# Fitting a nanobody to an anti-sigma factor antagonist

How can a binder cover greasy helical side chains while also satisfying the charges and loop backbone beside them? That is the problem posed by this site on an anti-sigma factor antagonist from Micromonosporaceae. The structures and binding effects here come from computation and should not be taken as laboratory findings.

Target sequence: MDNAPAAQGRPRLRIAVEKVGPDEVTVSVRGELDLATADQLRSAISALLNRGAVTCIGLDLRGLDFIDSTGIGTLVVAQRICQQVGVKLRLTAVNAFAARILGVVGVDDSLGLPPAHPDTVDLVGVD

Starting nanobody: QVQLVESGGGLVQPGRSLRLSCAASGYSLPILLAAWYRQAPGKQRELVASIASENRTKYADSVKGRFTISRDNGKNTVYLQMNSLKPEDTAVYYCNVDLGDYWGQGTQVTVSS

Predicted complex (target, then binder):
């Protein structure tokens, strides 16, 4: 019986940063955001805060597959820290999973996601 | 497990300077935000200054131009340079990291003739 683990898998969290304007970037988060991976997101935000021109950070969570309380706390604290220093950090895109979890724990408003966000409900097929 | 130790306070005359230090031990993550707060007797604790990077600082209006927050990236150490001190700066000063709930004992600053 072959029980060898598939250890050569894709990284559990992948973060991409793309410039979308002269002072705006989008941070795309794919995979699992939890206790073991939250440092990667924190490091990416730290690097952006060290760039003097950035005033807006959009979080794209369309690729998020899993999030725990540490991951949620990381997002909330990062938003509050950014706000303290004049950087706007808000969700720019979510999938149905992320929208539901963030809505249930009541942090969607802090992160710029309106209550009962339409992109997580029976969308009428337009988008 | 996380410990914040403030130092550098003292009794000084108006117009003088002090430099406060805060050492954070047991904290292994990159600090995203370091801050100094102060609390005078009978008053609420208030934000004095915060720093997320060298170009991203915030100051209370009452200390702008007189106080400078800084940090040492190679150490978990935060500083507050306090120039042109006034009697209204008298307070216990506390540092804080990442908006956390843990606080040290603070360091007393007294500005008096």
């Amino acid at each position: 019986m072959d029980n060898a683990p598939a250890a050569q898998g894709r990284p559990r969290l992948r973060i991409a940063v793309e410039k979308v304007g002269p002072d705006e970037v989008t941070v795309s988060v794919r995979g699992e955001l939890d206790l073991a991976t939250a440092d990667q997101l924190r490091s990416a935000i730290s690097a952006l805060l060290n760039r003097g021109a950035v005033t807006c950070i959009g979080l794209d969570l369309r690729g998020l597959d899993f999030i725990d309380s540490t991951g949620i706390g990381t997002l909330v604290v990062a938003q509050r820290i950014c706000q303290q220093v004049g950087v706007k950090l808000r969700l720019t895109a979510v999938n149905a999973f992320a929208a539901r979890i963030l809505g249930v724990v009541g942090v969607d408003d802090s992160l710029g996601l309106p209550p009962a966000h339409p992109d997580t409900v029976d969308l009428v097929g337009v988008d | 497990q996380v410990q914040l130790v403030e130092s550098g306070g003292g009794l000084v005359q108006p117009g003088r300077s002090l430099r406060l230090s805060c050492a954070a031990s047991g904290y292994s993550l990159p600090i995203l935000l370091a801050a100094w707060y102060r609390q005078a007797p009978g008053k609420q604790r208030e934000l004095v200054a915060s720093i997320a990077s060298e170009n991203r600082t915030k100051y209370a209006d009452s200390v702008k131009g007189r106080f400078t927050i800084s940090r040492d990236n190679g150490k978990n150490t935060v500083y507050l340079q306090m120039n042109s001190l006034k009697p209204e700066d008298t307070a216990v000063y506390y540092c804080n990291v990442d908006l956390g709930d843990y606080w040290g004992q603070g360091t007393q600053v007294t500005v008096s003739s």

Numbering runs sequentially along each chain, not by an antibody scheme. Each step alters the nanobody and is compared with the parent sequence, the best design so far.

## Step 1

Tyrosine goes in place of Arg56, and glycine in place of Leu99. Arg56, in CDR2, hydrogen-bonds to the backbone of target Leu49, Arg51 and Val54 and rests against Leu49, Val85 and Val87. Leu99, in CDR3, lies against target Arg80 and Ile81. Is this variant a stronger binder?

Result: No, it is predicted to be much weaker, and the parent stays. No reliable complex emerges. Lost backbone bonds, lost leucine bulk or both could be responsible.

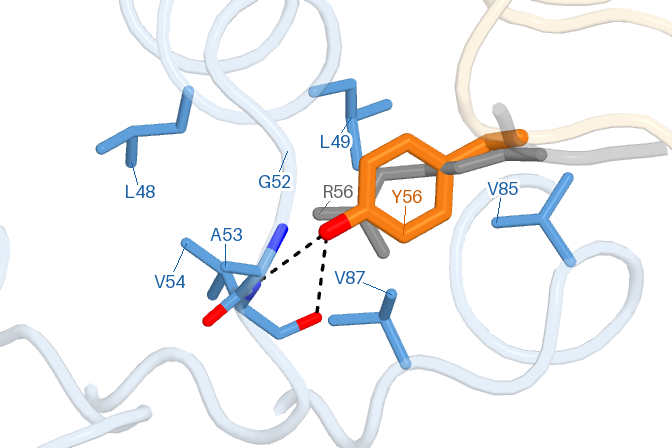
Tyrosine in place of Arg56 near target Leu49, Val54 and Val85, with the old side chain gray, the new one orange and target residues blue. The close-ups each come from a single predicted structure, whose polar contacts are dashed; the text counts only contacts that most of the models share.

## Step 2

Leu33, in CDR1, touches target Ile81 and Gln84. What does isoleucine in place of Leu33 do to binding?

Result: It severely impairs predicted binding and is dropped. The model cannot settle on a pose. Isoleucine branches nearer the backbone, so shape may matter here as well as greasiness.

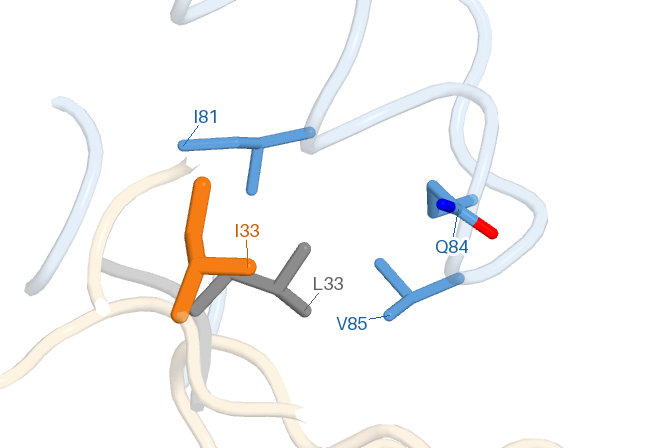
Isoleucine in place of Leu33, overlaid on the parent's pose near target Ile81, Gln84 and Val85.

## Step 3

Glutamate goes in place of Arg56, the backbone-binding residue, and valine in place of Asp98, which forms a salt bridge with target Arg42 and touches Ile81. What verdict would you give the pair?

Result: Unfavourable; predicted binding falls steeply, and the parent stays. The docking is uncertain. Glutamate cannot donate hydrogen bonds to carbonyls and valine cannot form a salt bridge, so either could contribute.

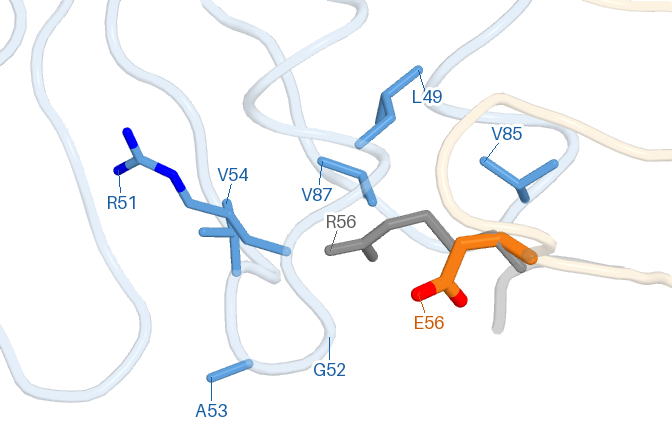
Glutamate in place of Arg56, overlaid on the parent's pose near target Leu49, Arg51 and Val54.

## Step 4

Phenylalanine goes in place of Leu29, which lies against target Asp39 and Arg42, and arginine in place of Asn55, which grazes target Gly52. Does the nanobody bind better?

Result: Yes, far better in the model, and both substitutions are carried forward. Neither new side chain makes more than glancing contact. Binder Pro30 and Leu32 gain packing with target Arg42 and Ala78 respectively, while Ala52 loosens from target Val85 and Arg56 from Val87. CDR1 may sit better, but neither substitution can be credited alone.

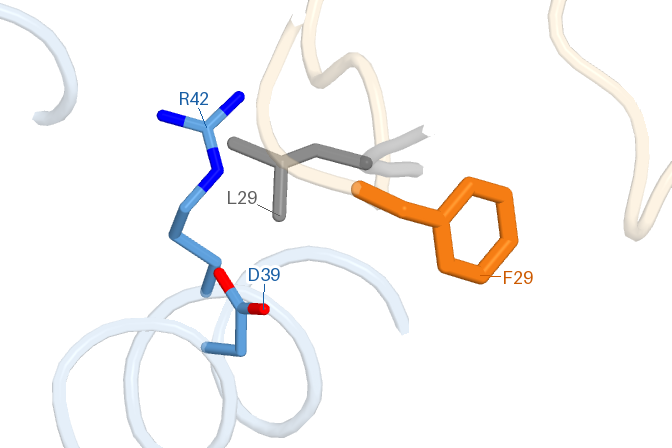
Phenylalanine in place of Leu29 beside target Asp39 and Arg42.

## Step 5

Arg56 still bonds to the target's loop backbone and touches Leu49 and Val85. How does methionine in place of Arg56 affect target engagement?

Result: Probably much weaker engagement, so the parent stays. Methionine reaches target Val85 and Val87 but makes none of the backbone bonds. Nonpolar contact apparently cannot replace them.

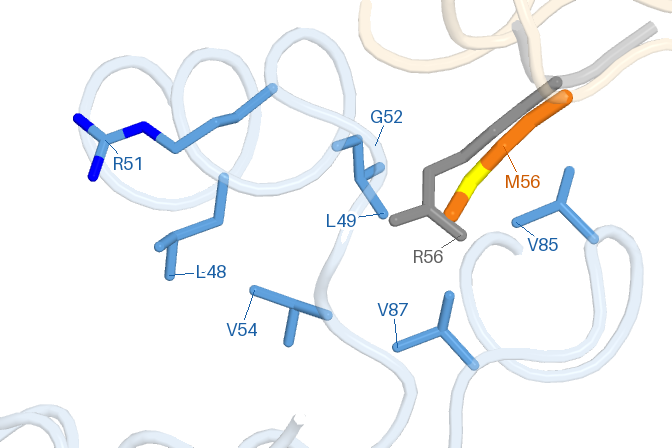
Methionine in place of Arg56 near target Leu49, Val85 and Val87.

## Step 6

Ala52, in CDR2, just brushes target Leu49 and Val85. Is threonine in place of Ala52 expected to increase affinity?

Result: No; a large decrease is expected, and it is dropped. No dependable pose is found. A branched, polar side chain may not fit this close to the nonpolar patch.

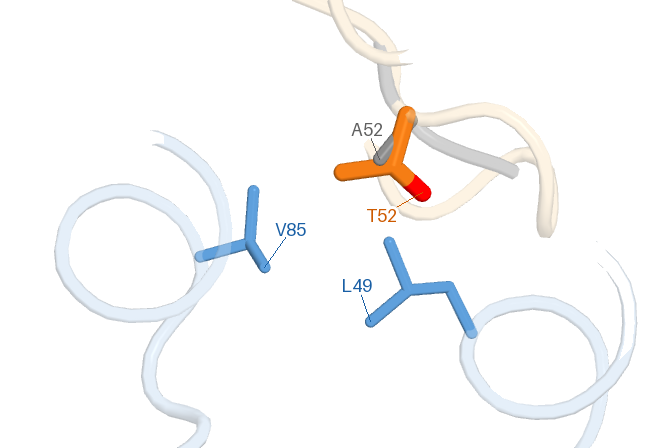
Threonine in place of Ala52, overlaid on the parent's pose near target Leu49 and Val85.

## Step 7

Tyrosine goes in place of both Arg56, which bonds to the target's loop, and Leu99, which touches target Arg80 and Ile81. Is this variant a stronger binder?

Result: No, it is predicted to be weaker, and the parent stays. Tyr99 keeps leucine's contacts and adds a hydrogen bond to target Gln84. Tyr56 touches target Leu49 and Val85, but its backbone bonds vanish, as does that of binder Ser53. Those losses plausibly outweigh the gains.

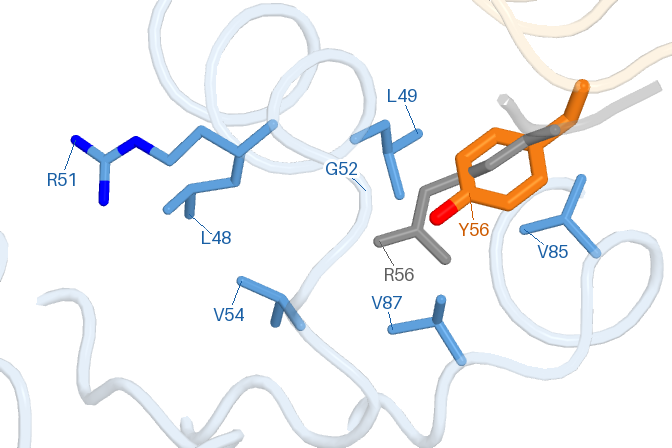
Tyrosine in place of Arg56 near target Leu49, Val54 and Val85.

## Step 8

Pro30, in CDR1, makes a backbone hydrogen bond to target Arg42 and sits against Arg42 and Ser43. What does threonine in place of Pro30 do to binding?

Result: It enhances predicted binding and joins the parent sequence. Thr30 keeps those contacts and adds hydrogen bonds to target Asp39 and Ser43. Unlike proline, it offers a backbone NH and a hydroxyl, which likely suit this polar stretch of helix.

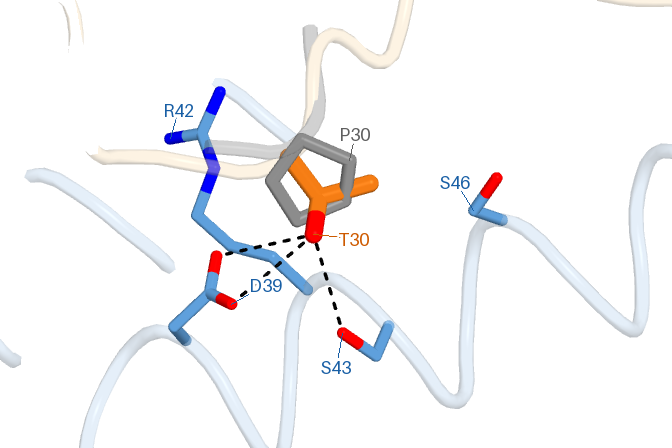
Threonine in place of Pro30 among target Asp39, Arg42 and Ser43.

## Step 9

Ala34, in CDR1, has no lasting contact with the target. What verdict would you give methionine in place of Ala34?

Result: Favourable; predicted binding goes up, and methionine is kept. It makes no steady contact either, although binder Ser50 gains a hydrogen bond to target Gln84. The effect may be indirect, through packing within the nanobody.

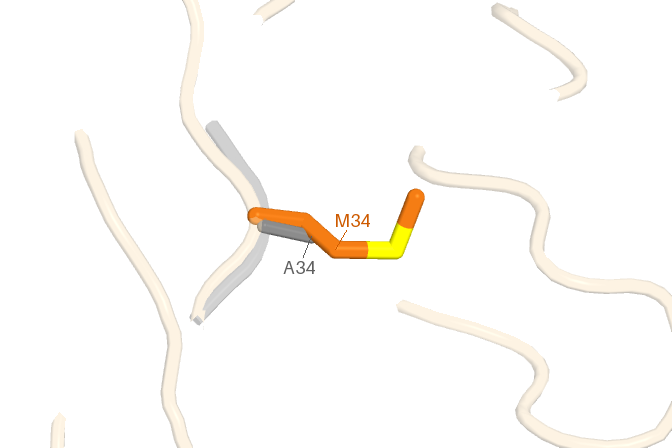
Methionine in place of Ala34, with no target residue near enough to draw.

## Step 10

Arg56 bonds to the target's loop and touches Leu49, Val85 and Val87. Does the nanobody bind better with tryptophan in place of Arg56?

Result: No, far worse in the model; the parent stays. Tryptophan retains only the Val85 contact, and binder Ser50 loses its bond to target Gln84. Binder Arg55 picks up the backbone of target Arg51, apparently too little to replace Arg56's network.

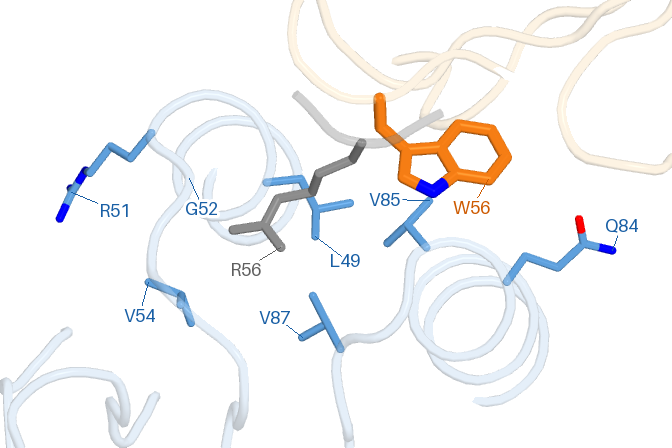
Tryptophan in place of Arg56 near target Leu49, Arg51 and Val85.

## Step 11

Leucine goes in place of Phe29, now settled against target Asp39 and Arg42. Alanine goes in place of Ser53, which hydrogen-bonds to the backbone of target Leu49 and touches Asn50. What follows for target engagement?

Result: Probably much weaker engagement, so neither is kept. The model finds no trustworthy arrangement. A ring and a hydroxyl disappear together, and this step cannot separate their effects.

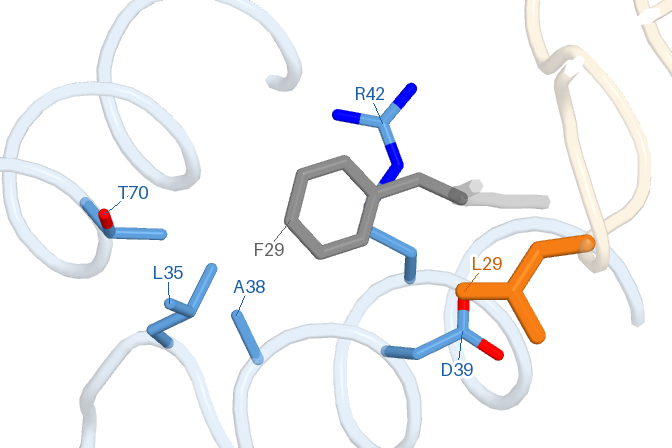
Leucine in place of Phe29, overlaid on the parent's pose near target Asp39 and Arg42.

## Step 12

Aspartate goes in place of Tyr27, which hydrogen-bonds to target Arg42, and arginine in place of Leu99, which touches target Arg80 and Ile81. Is affinity expected to increase?

Result: No; a large decrease is expected, and the parent stays. Asp27 makes no lasting contact. Arg99 bonds to target Gln84 but brings positive charge close to Arg80. Repulsion and lost contacts may both contribute.

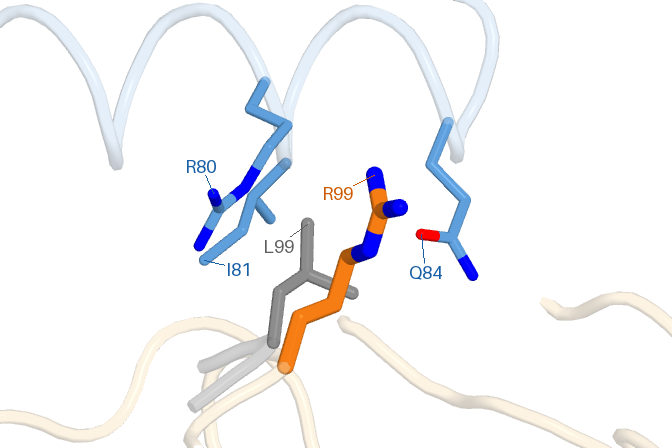
Arginine in place of Leu99 near target Arg80, Ile81 and Gln84.

## Step 13

Thr30 hydrogen-bonds to target Asp39, Arg42 and Ser43 and nestles against Arg42. With serine in place of Thr30, is the variant a stronger binder?

Result: No, it is predicted to be weaker, and threonine stays. Serine keeps the hydrogen bonds but loses the packing. Threonine's methyl group may fill space or steady the loop.

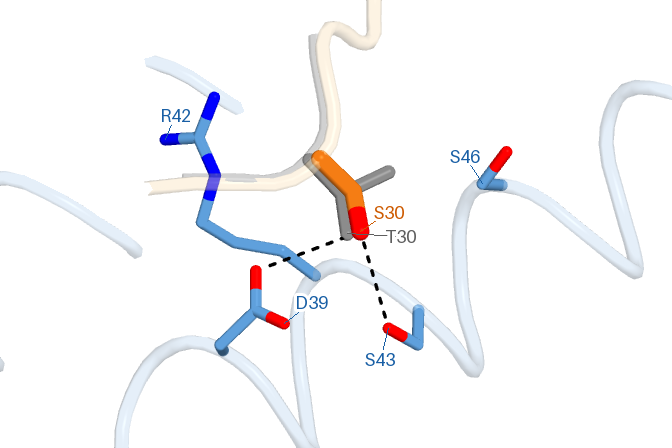
Serine in place of Thr30 among target Asp39, Arg42 and Ser43.

## Step 14

Ser53 bonds to the backbone of target Leu49 and touches Asn50. What does alanine in place of Ser53, by itself, do to binding?

Result: It sharply impairs predicted binding and is dropped. No convincing complex forms, suggesting that the hydroxyl helps anchor CDR2. This substitution alone could account for step 11.

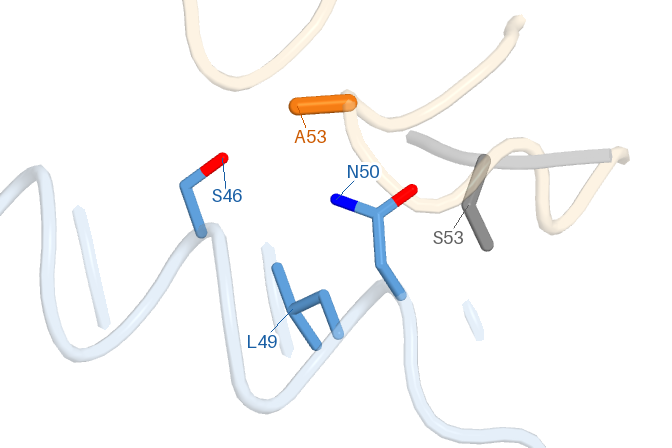
Alanine in place of Ser53, overlaid on the parent's pose near target Ser46, Leu49 and Asn50.

## Step 15

Lysine goes in place of Arg55, which skims target Gly52, and glutamine in place of Arg56, which bonds to the target's loop. What verdict would you give the pair?

Result: Unfavourable; predicted binding drops heavily, and the parent stays. Lys55 meets target Gly52, while Gln56 touches Leu49 and Val85 without the backbone bonds. Earlier steps point toward position 56, though this pair does not isolate it.

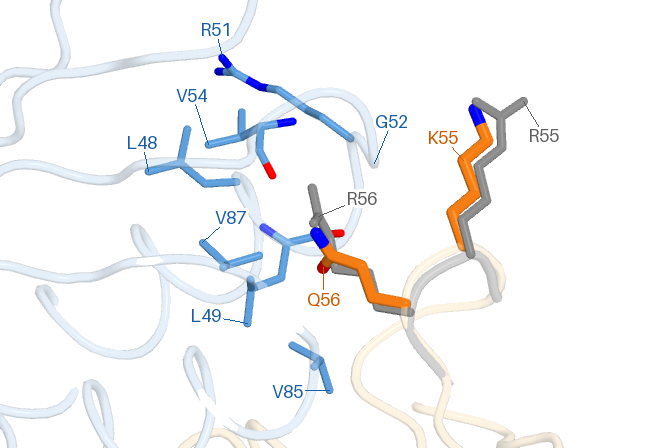
Glutamine in place of Arg56 and lysine in place of Arg55 near target Leu49, Gly52 and Val85.

## Step 16

Arg55 has only fleeting contact with target Gly52. Does the nanobody bind better with isoleucine in place of Arg55?

Result: No, about the same in the model, so the parent stays. Ile55 touches target Asn50, and binder Ser53 shifts its hydrogen bonding from target Leu49 to Ser46. Binder Thr30 and Leu32 lose some packing. These changes may offset one another.

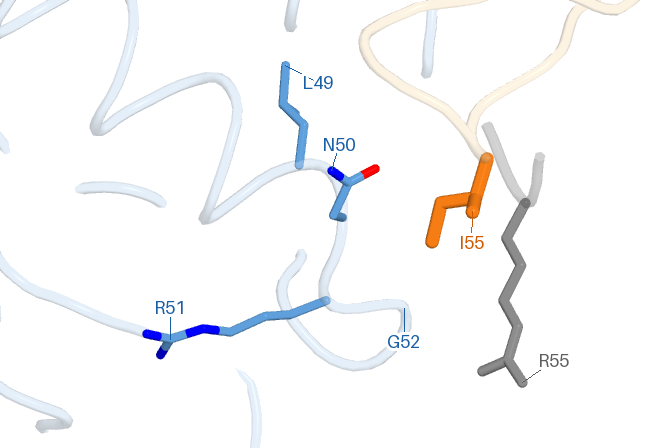
Isoleucine in place of Arg55 near target Asn50 and Gly52.

## The resulting design

The best design comes from step 9 and carries Phe29, Thr30, Met34 and Arg55. It is predicted to bind far better than the start, with a confidently modelled interface.

Final nanobody: QVQLVESGGGLVQPGRSLRLSCAASGYSFTILLMAWYRQAPGKQRELVASIASERRTKYADSVKGRFTISRDNGKNTVYLQMNSLKPEDTAVYYCNVDLGDYWGQGTQVTVSS

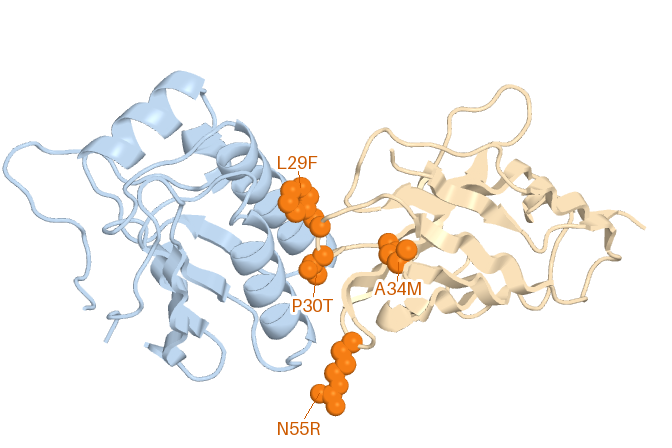
The whole final complex, with the target pale blue, the binder pale orange and the changed side chains as orange spheres.

## What this target wants

At the target's loop, the predictions favour arginine at binder position 56, bonding to the backbone of Leu49, Arg51 and Val54. Every variant lacking it fares worse. Nearby, they favour a hydroxyl at 53 and small alanine at 52, while 55 tolerates isoleucine.

Around target Asp39, Arg42 and Ser43, they favour threonine at binder position 30, alongside Tyr27, Phe29 and the Asp98 salt bridge, though these last residues are never varied alone. Binder Leu32, Leu33 and Leu99 cover target Ile81, and Met34 seems to help indirectly.

The predictions argue against trading backbone hydrogen bonds for bulk, against branching near the backbone at 33 or 52 and, less certainly, against positive charge beside target Arg80.